Mutations in a nanobody modelled against a bacterial integrase

The surface covered by the nanobody comprised one face of a helix and an adjoining strand of the bacterial integrase Int. The helix presented a mixture of hydrophobic and polar side chains, while the strand offered backbone groups for hydrogen bonding. All structures and binding outcomes described here came from computation, with no experimental measurement behind them.

The target sequence was: MQFLMIISHDDSFRPTESLIENIHAWIVGMEQKGIRVYGNPLQPASDAVTVRIRNGEENIATGPFSDSKEQMCGYELIECKDLDEAVRLASKHPMAEAATIEVRPVWAQLAK

The starting nanobody sequence was: EVQLVESGGGLVQAGGSLRLSCVASGIIHHLENVAWYRQPPGNERDWVATIWGEFTFYADSVKGRFTVSRDNAKNTLYLQMNSLEPEDTATYYCWDLSRSIWGQGTLVTVSS

Predicted complex (target, then binder):
């Protein structure tokens, strides 16, 4: 099954060399196990553009759609057995301690 | 197909300087999440430096001597190495963290 790790931080987040090196180690470990599919950091939420169409009318606004204190800063797409395993793997990601990770199951495609 | 090709390695005397290049093909935007690693003869790969968006991070062993930079127009990552020491002798690799793609490496030999 595939799971999206949605990684978010607040304004207090300050990345260090140690954090980056530990993230590299997690990536290498997940790649060696065939678990990691793809992942990237994102630009700041201030670089977002929110797009809505309501009653045929475009509503385009600078910034994120959420006013949360924690804004998405990156993602990892993983493939593993089940949600319990995905949560365990996310718990080992350095951003679980430094920030916040939401693990969201991706709908499985029908077998082809 | 995404490919990373390092170049600029060679033989240099201690105290000298060298500039490595990593040219990326196939994807124009992956340069924002790229790292340099090195593998000394008979040893494991060691982290050297990372570009993460607009931030740069360095291993303690190279901080102040090595500088990463990029030229997005050429889709190229650079590693400027100054004040080289014999302990810097290694094969240097660039790594695209988004897809976990490694280059083939370029050999740097620092003689005393």

Residues were numbered sequentially along each chain, without an antibody numbering scheme. Each variant carried one mutation and was compared with the working design, the best obtained up to that point.

The first mutation was arginine 99 to asparagine, in the binder's CDR3, where the arginine lay against target Tyr38. Computed binding went down. The asparagine only grazed Tyr38, and binder Ser98 lost its backbone hydrogen bond to target Arg36, although binder Ser100 gained a hydrogen bond to Glu31. A disturbance of the loop may have been responsible.

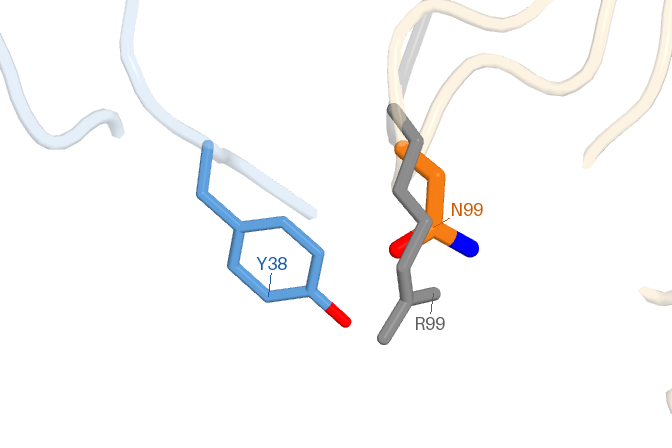
Arginine 99 to asparagine near target Tyr38, with the old side chain in gray, the new one in orange and target residues in blue. In every panel, a dashed line is a polar contact in that particular model; a bond that most other predictions lack is treated as absent in the text.

In CDR2, tyrosine 58 to alanine removed a ring from a residue that only brushed target Glu17. The result was a fall in computed binding. Alanine made no steady contact, and the binder shifted, gaining some contacts but losing others, including those of its Asn33 with Pro41 and its Trp47 with Glu17. The tyrosine may have helped to position the binder.

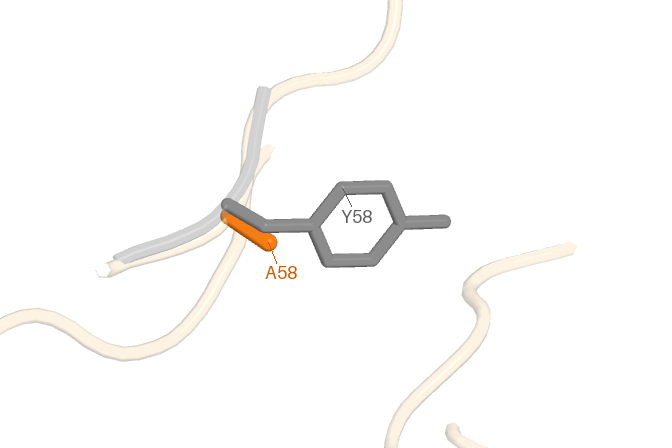
Tyrosine 58 to alanine, with the old binder laid onto the new pose and no target residue near enough to draw.

The same marginal contact with Glu17 was at issue in tyrosine 58 to aspartate. Computed binding went down sharply, and the complex could not be modelled reliably. Repulsion from Glu17 may have compounded the loss of the ring.

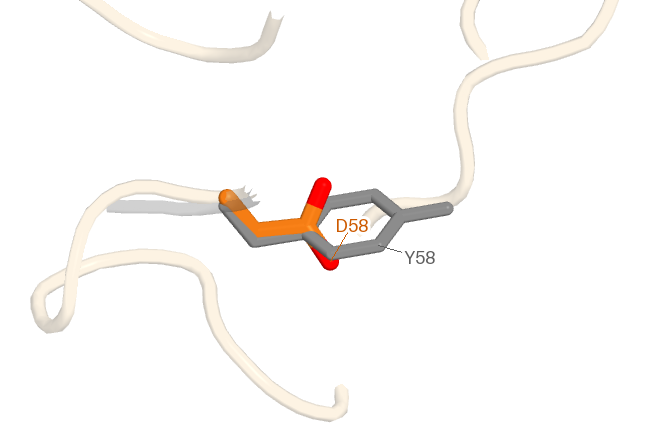
Tyrosine 58 to aspartate, with no target residue near enough to draw.

Threonine 50 to asparagine altered a CDR2 residue that packed against target Ile20 and His24 and hydrogen bonded to the histidine. A large drop in computed binding followed, with no dependable placement of the binder. Asparagine can also form hydrogen bonds, but its longer, more polar side chain probably fitted poorly beside Ile20.

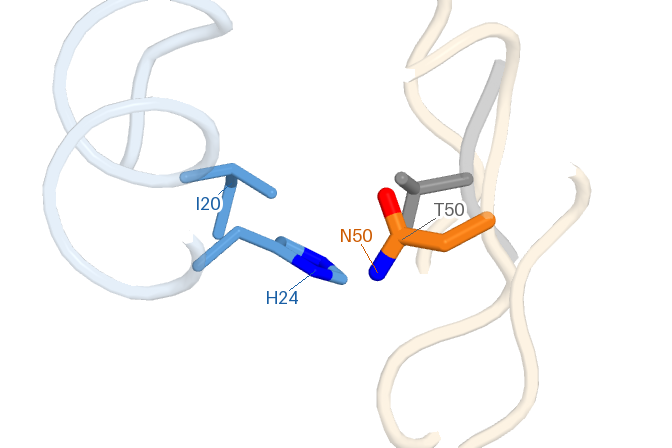
Threonine 50 to asparagine, with target Ile20 and His24.

Next came phenylalanine 57 to histidine, where the CDR2 ring covered target Pro15, Thr16, Glu17 and Ile20. Computed binding fell steeply, and the binding arrangement became uncertain. A smaller, polar ring was presumably a poor partner for the hydrophobic proline and isoleucine.

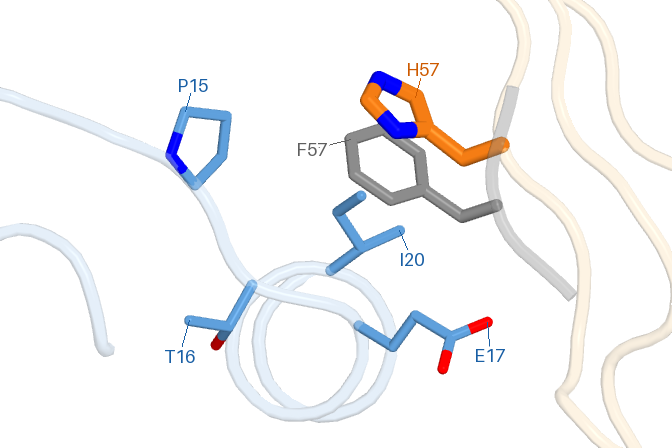
Phenylalanine 57 to histidine, with target Pro15, Thr16, Glu17 and Ile20.

The mutation serine 100 to histidine enlarged a CDR3 residue resting against target Glu31. It lowered computed binding. The histidine hydrogen bonded to both Glu31 and Arg36, but binder Tyr37 and Ser98 lost their bonds to His24 and Arg36, and binder Arg99 left Tyr38. Accommodating the ring apparently cost more than its new bonds returned.

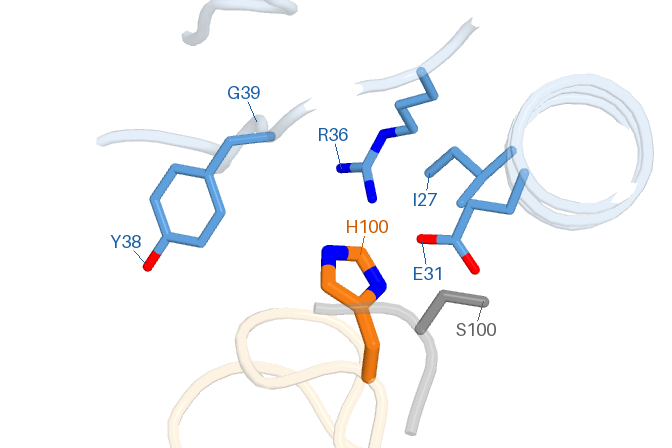
Serine 100 to histidine, with target Ile27, Glu31, Arg36, Tyr38 and Gly39.

In CDR1, alanine 35 to tyrosine placed a large side chain where the alanine scarcely reached target His24. Computed binding declined. The tyrosine packed against Ile20 and His24 and hydrogen bonded to the Ile20 backbone, but binder Thr50 lost its hold on His24, and binder Asp60 came close to the similarly charged Glu17. The added bulk seemed to displace existing contacts.

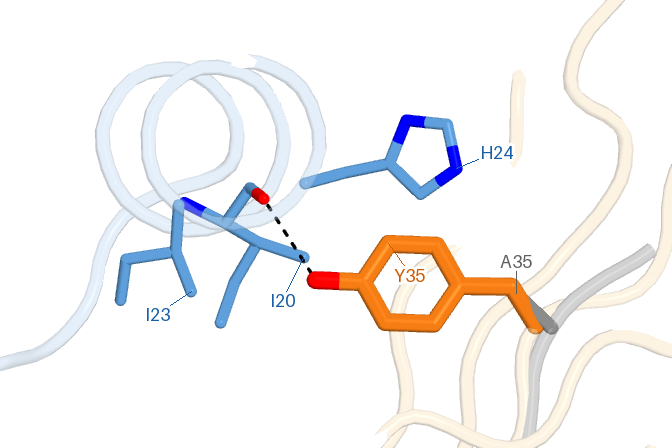
Alanine 35 to tyrosine, with target Ile20, Ile23 and His24.

Tryptophan 95 to serine shortened a CDR3 side chain that spanned His24, Ile27 and Val28 on the target helix. Here computed binding went down. Serine had no lasting contact, and binder Thr50 and Leu97 also stopped packing against His24. A new salt bridge from binder Arg99 to Glu31 evidently did not make up for the lost hydrophobic cover.

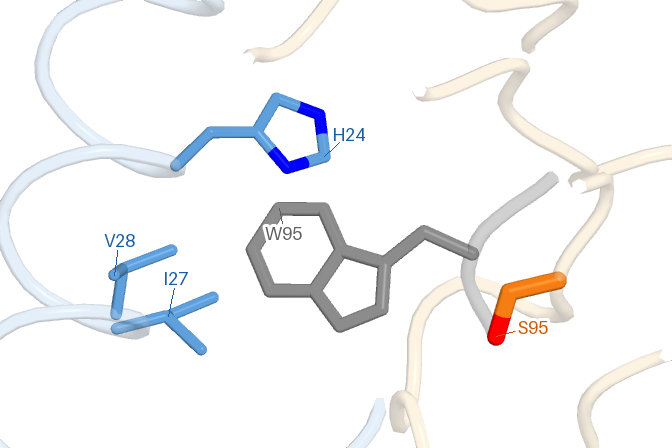
Tryptophan 95 to serine, with target His24, Ile27 and Val28.

Further along CDR3, leucine 97 to tryptophan replaced a residue that touched target His24 and Ile27 and bonded through its backbone to Arg36. Computed binding went up, and the variant became the working design. Tryptophan kept these contacts and also reached Ile23 and Pro41. Its broad ring probably filled the space between helix and strand more completely, outweighing losses elsewhere that included the bond from binder Tyr37 to His24.

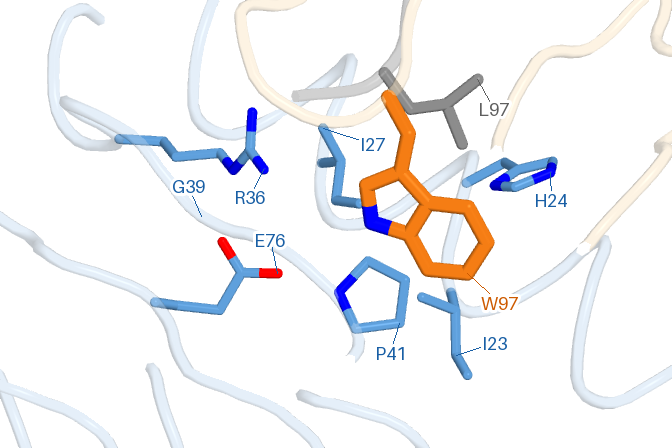
Leucine 97 to tryptophan, with target Ile23, His24, Ile27, Arg36, Gly39, Pro41 and Glu76.

In this background, threonine 50 to valine exchanged a hydroxyl for a methyl group in a residue still touching target Ile20 and hydrogen bonding to His24. Computed binding dropped heavily, and no reliable complex emerged. Since valine has nearly the same shape, the hydroxyl appeared important. Together with the asparagine variant, this suggested that the site needed both compactness and a hydrogen bond.

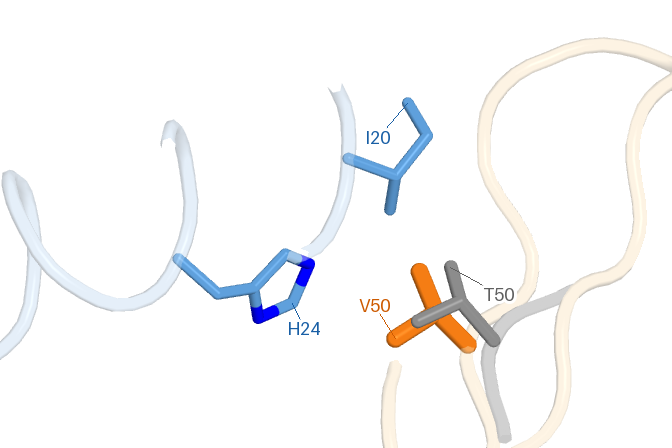
Threonine 50 to valine, with target Ile20 and His24.

Arginine 99 to glycine removed the side chain lying against target Tyr38. Computed binding was essentially unchanged, and the arginine was retained. Glycine made only glancing contact with Glu31, Arg36 and Tyr38. The arginine's packing thus seemed dispensable, at least in this background, and its loss alone was unlikely to explain the earlier asparagine result.

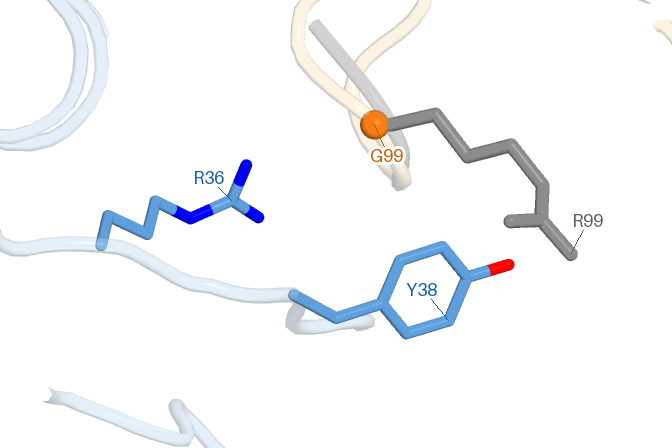
Arginine 99 to glycine, with target Arg36 and Tyr38.

The mutation tryptophan 52 to methionine changed a CDR2 residue in contact with target Pro15, Ile20 and Pro41. Computed binding rose, and the methionine was carried forward alongside Trp97. Only the Pro41 contact remained, so the contacts did not explain the gain. A flexible side chain may have fitted more easily beside Trp97, which also touched that proline.

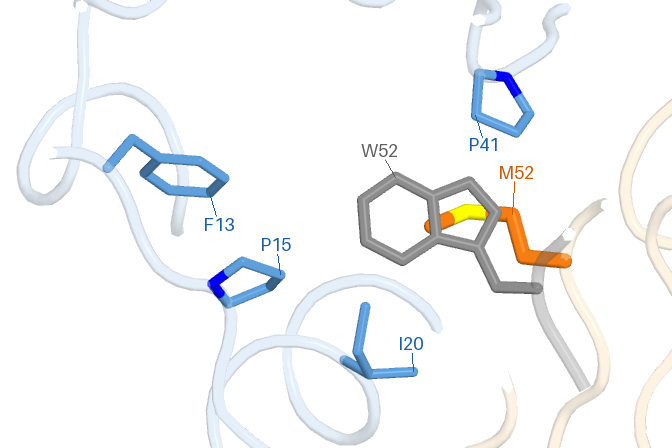
Tryptophan 52 to methionine, with target Phe13, Pro15, Ile20 and Pro41.

With alanine 35 to leucine, a residue just within reach of target His24 became larger and branched. The fall in computed binding was large. Leucine packed against His24, as did binder Thr50, but binder Trp95 lost contact with His24 and Val28. As with tyrosine, extra volume here appeared to come at a neighbour's expense.

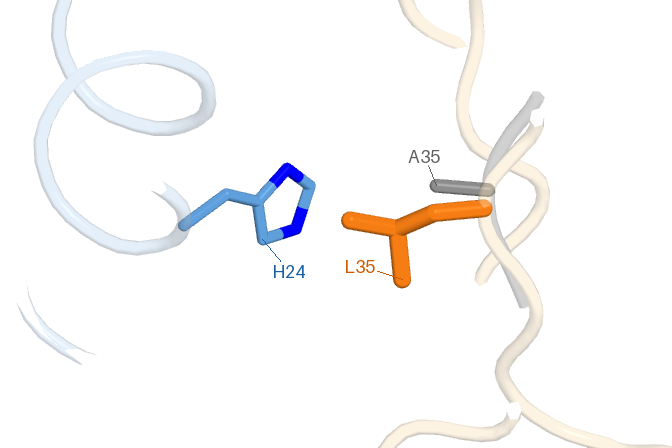
Alanine 35 to leucine, with target His24.

Tryptophan 95 to alanine took away the ring covering target His24, Ile27 and Val28. Computed binding went down substantially. Alanine formed no persistent contact, and although binder Tyr37 and Trp47 gained hydrogen bonds to His24, binder Ser98 and Ser100 lost contacts with Asn40 and Glu31. Both small replacements pointed to a need for a large side chain over this part of the helix.

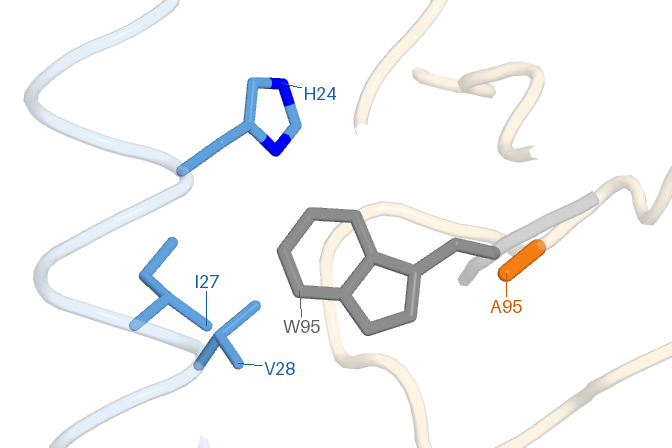
Tryptophan 95 to alanine, with target His24, Ile27 and Val28.

Serine 98 to isoleucine affected a CDR3 residue that hydrogen bonded to target Asn40 and, through its backbone, to Arg36. Computed binding decreased. Isoleucine packed against Asn40 and Pro41 but made neither bond, while binder Asn33 and Ser100 lost contact with Pro41 and Glu31. Branching close to the backbone may have kept the loop from lying properly along the strand.

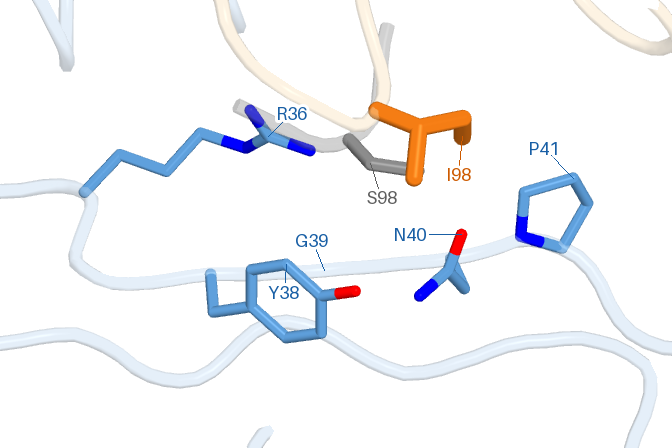
Serine 98 to isoleucine, with target Arg36, Tyr38, Gly39, Asn40 and Pro41.

Valine 34 to glycine altered a CDR1 residue without any steady target contact. Computed binding went up, and this mutation joined the working design. Glycine likewise made no steady contact, but in the binder's framework Trp102 now packed against Val28, while Trp47 left His24. The effect was presumably indirect, perhaps a small adjustment of the nanobody's backbone.

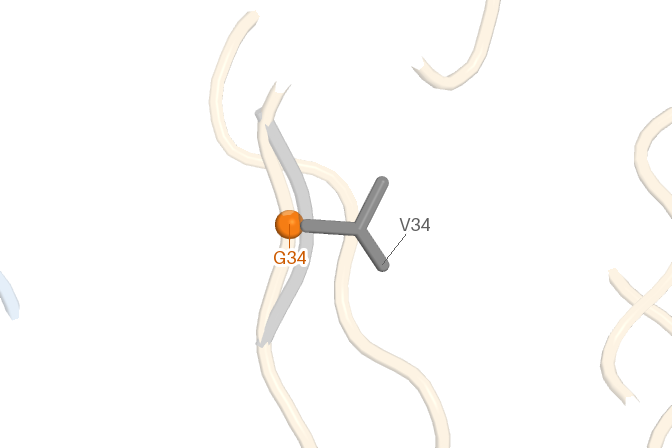
Valine 34 to glycine, with no target residue near enough to draw.

Serine 98 to tyrosine replaced a residue that now hydrogen bonded to target Asn40 and made backbone bonds to Arg36 and Gly39. Computed binding held about level, so the serine stayed. Tyrosine preserved both backbone bonds and packed against Tyr38 and Asn40, while binder Asn33 gained a hydrogen bond to Asn40. The contrast with isoleucine suggested that backbone bonding mattered more than side-chain size.

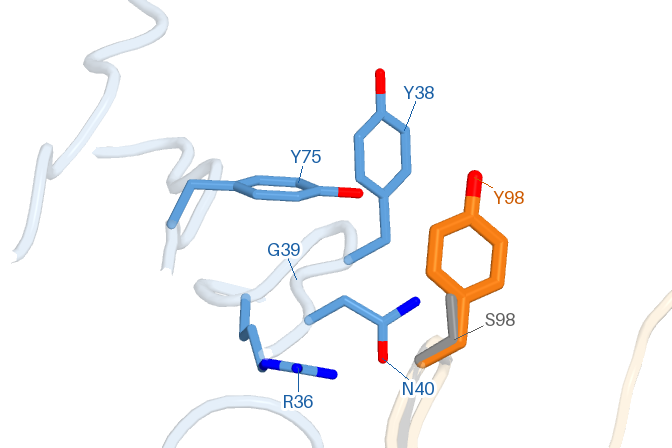
Serine 98 to tyrosine, with target Arg36, Tyr38, Gly39, Asn40 and Tyr75.

The best design combined leucine 97 to tryptophan, tryptophan 52 to methionine and valine 34 to glycine. Its computed binding was far above that of the starting nanobody, and its interface was modelled with confidence.

Its sequence was: EVQLVESGGGLVQAGGSLRLSCVASGIIHHLENGAWYRQPPGNERDWVATIMGEFTFYADSVKGRFTVSRDNAKNTLYLQMNSLEPEDTATYYCWDWSRSIWGQGTLVTVSS

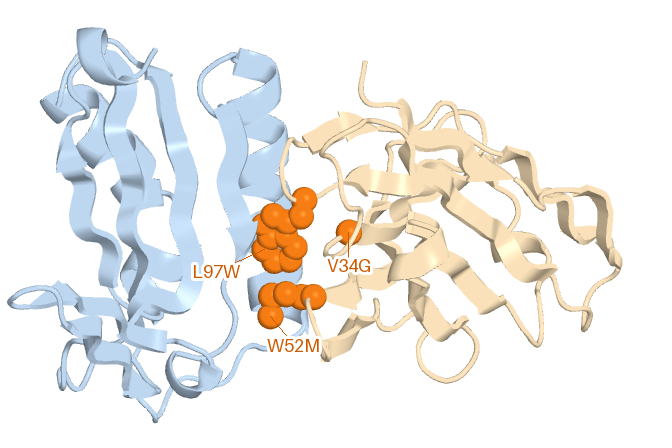
The final complex, with the target in pale blue, the binder in pale orange and the side chains that differ from the start as orange spheres.

Overall, the predictions favored large aromatic side chains over the target's hydrophobic patches: binder Trp95 across His24, Ile27 and Val28, Trp97 between the helix and Pro41, and Phe57 over Pro15 and Ile20. They also favored Thr50, with its compact shape and hydrogen bond to His24, and a residue at binder position 98, serine or tyrosine, that preserved backbone bonding along the strand. Methionine was preferred to tryptophan at binder position 52 and glycine to valine at 34, while Tyr58 was best retained despite its limited contact. The changes to avoid in the binder were added bulk at 35, small residues at 95, alanine or aspartate at 58, histidine at 57 or 100, isoleucine at 98, and asparagine at 99 or either asparagine or valine at 50. New contacts tended not to raise predicted binding when they disrupted the main helix packing or the bonds along the strand.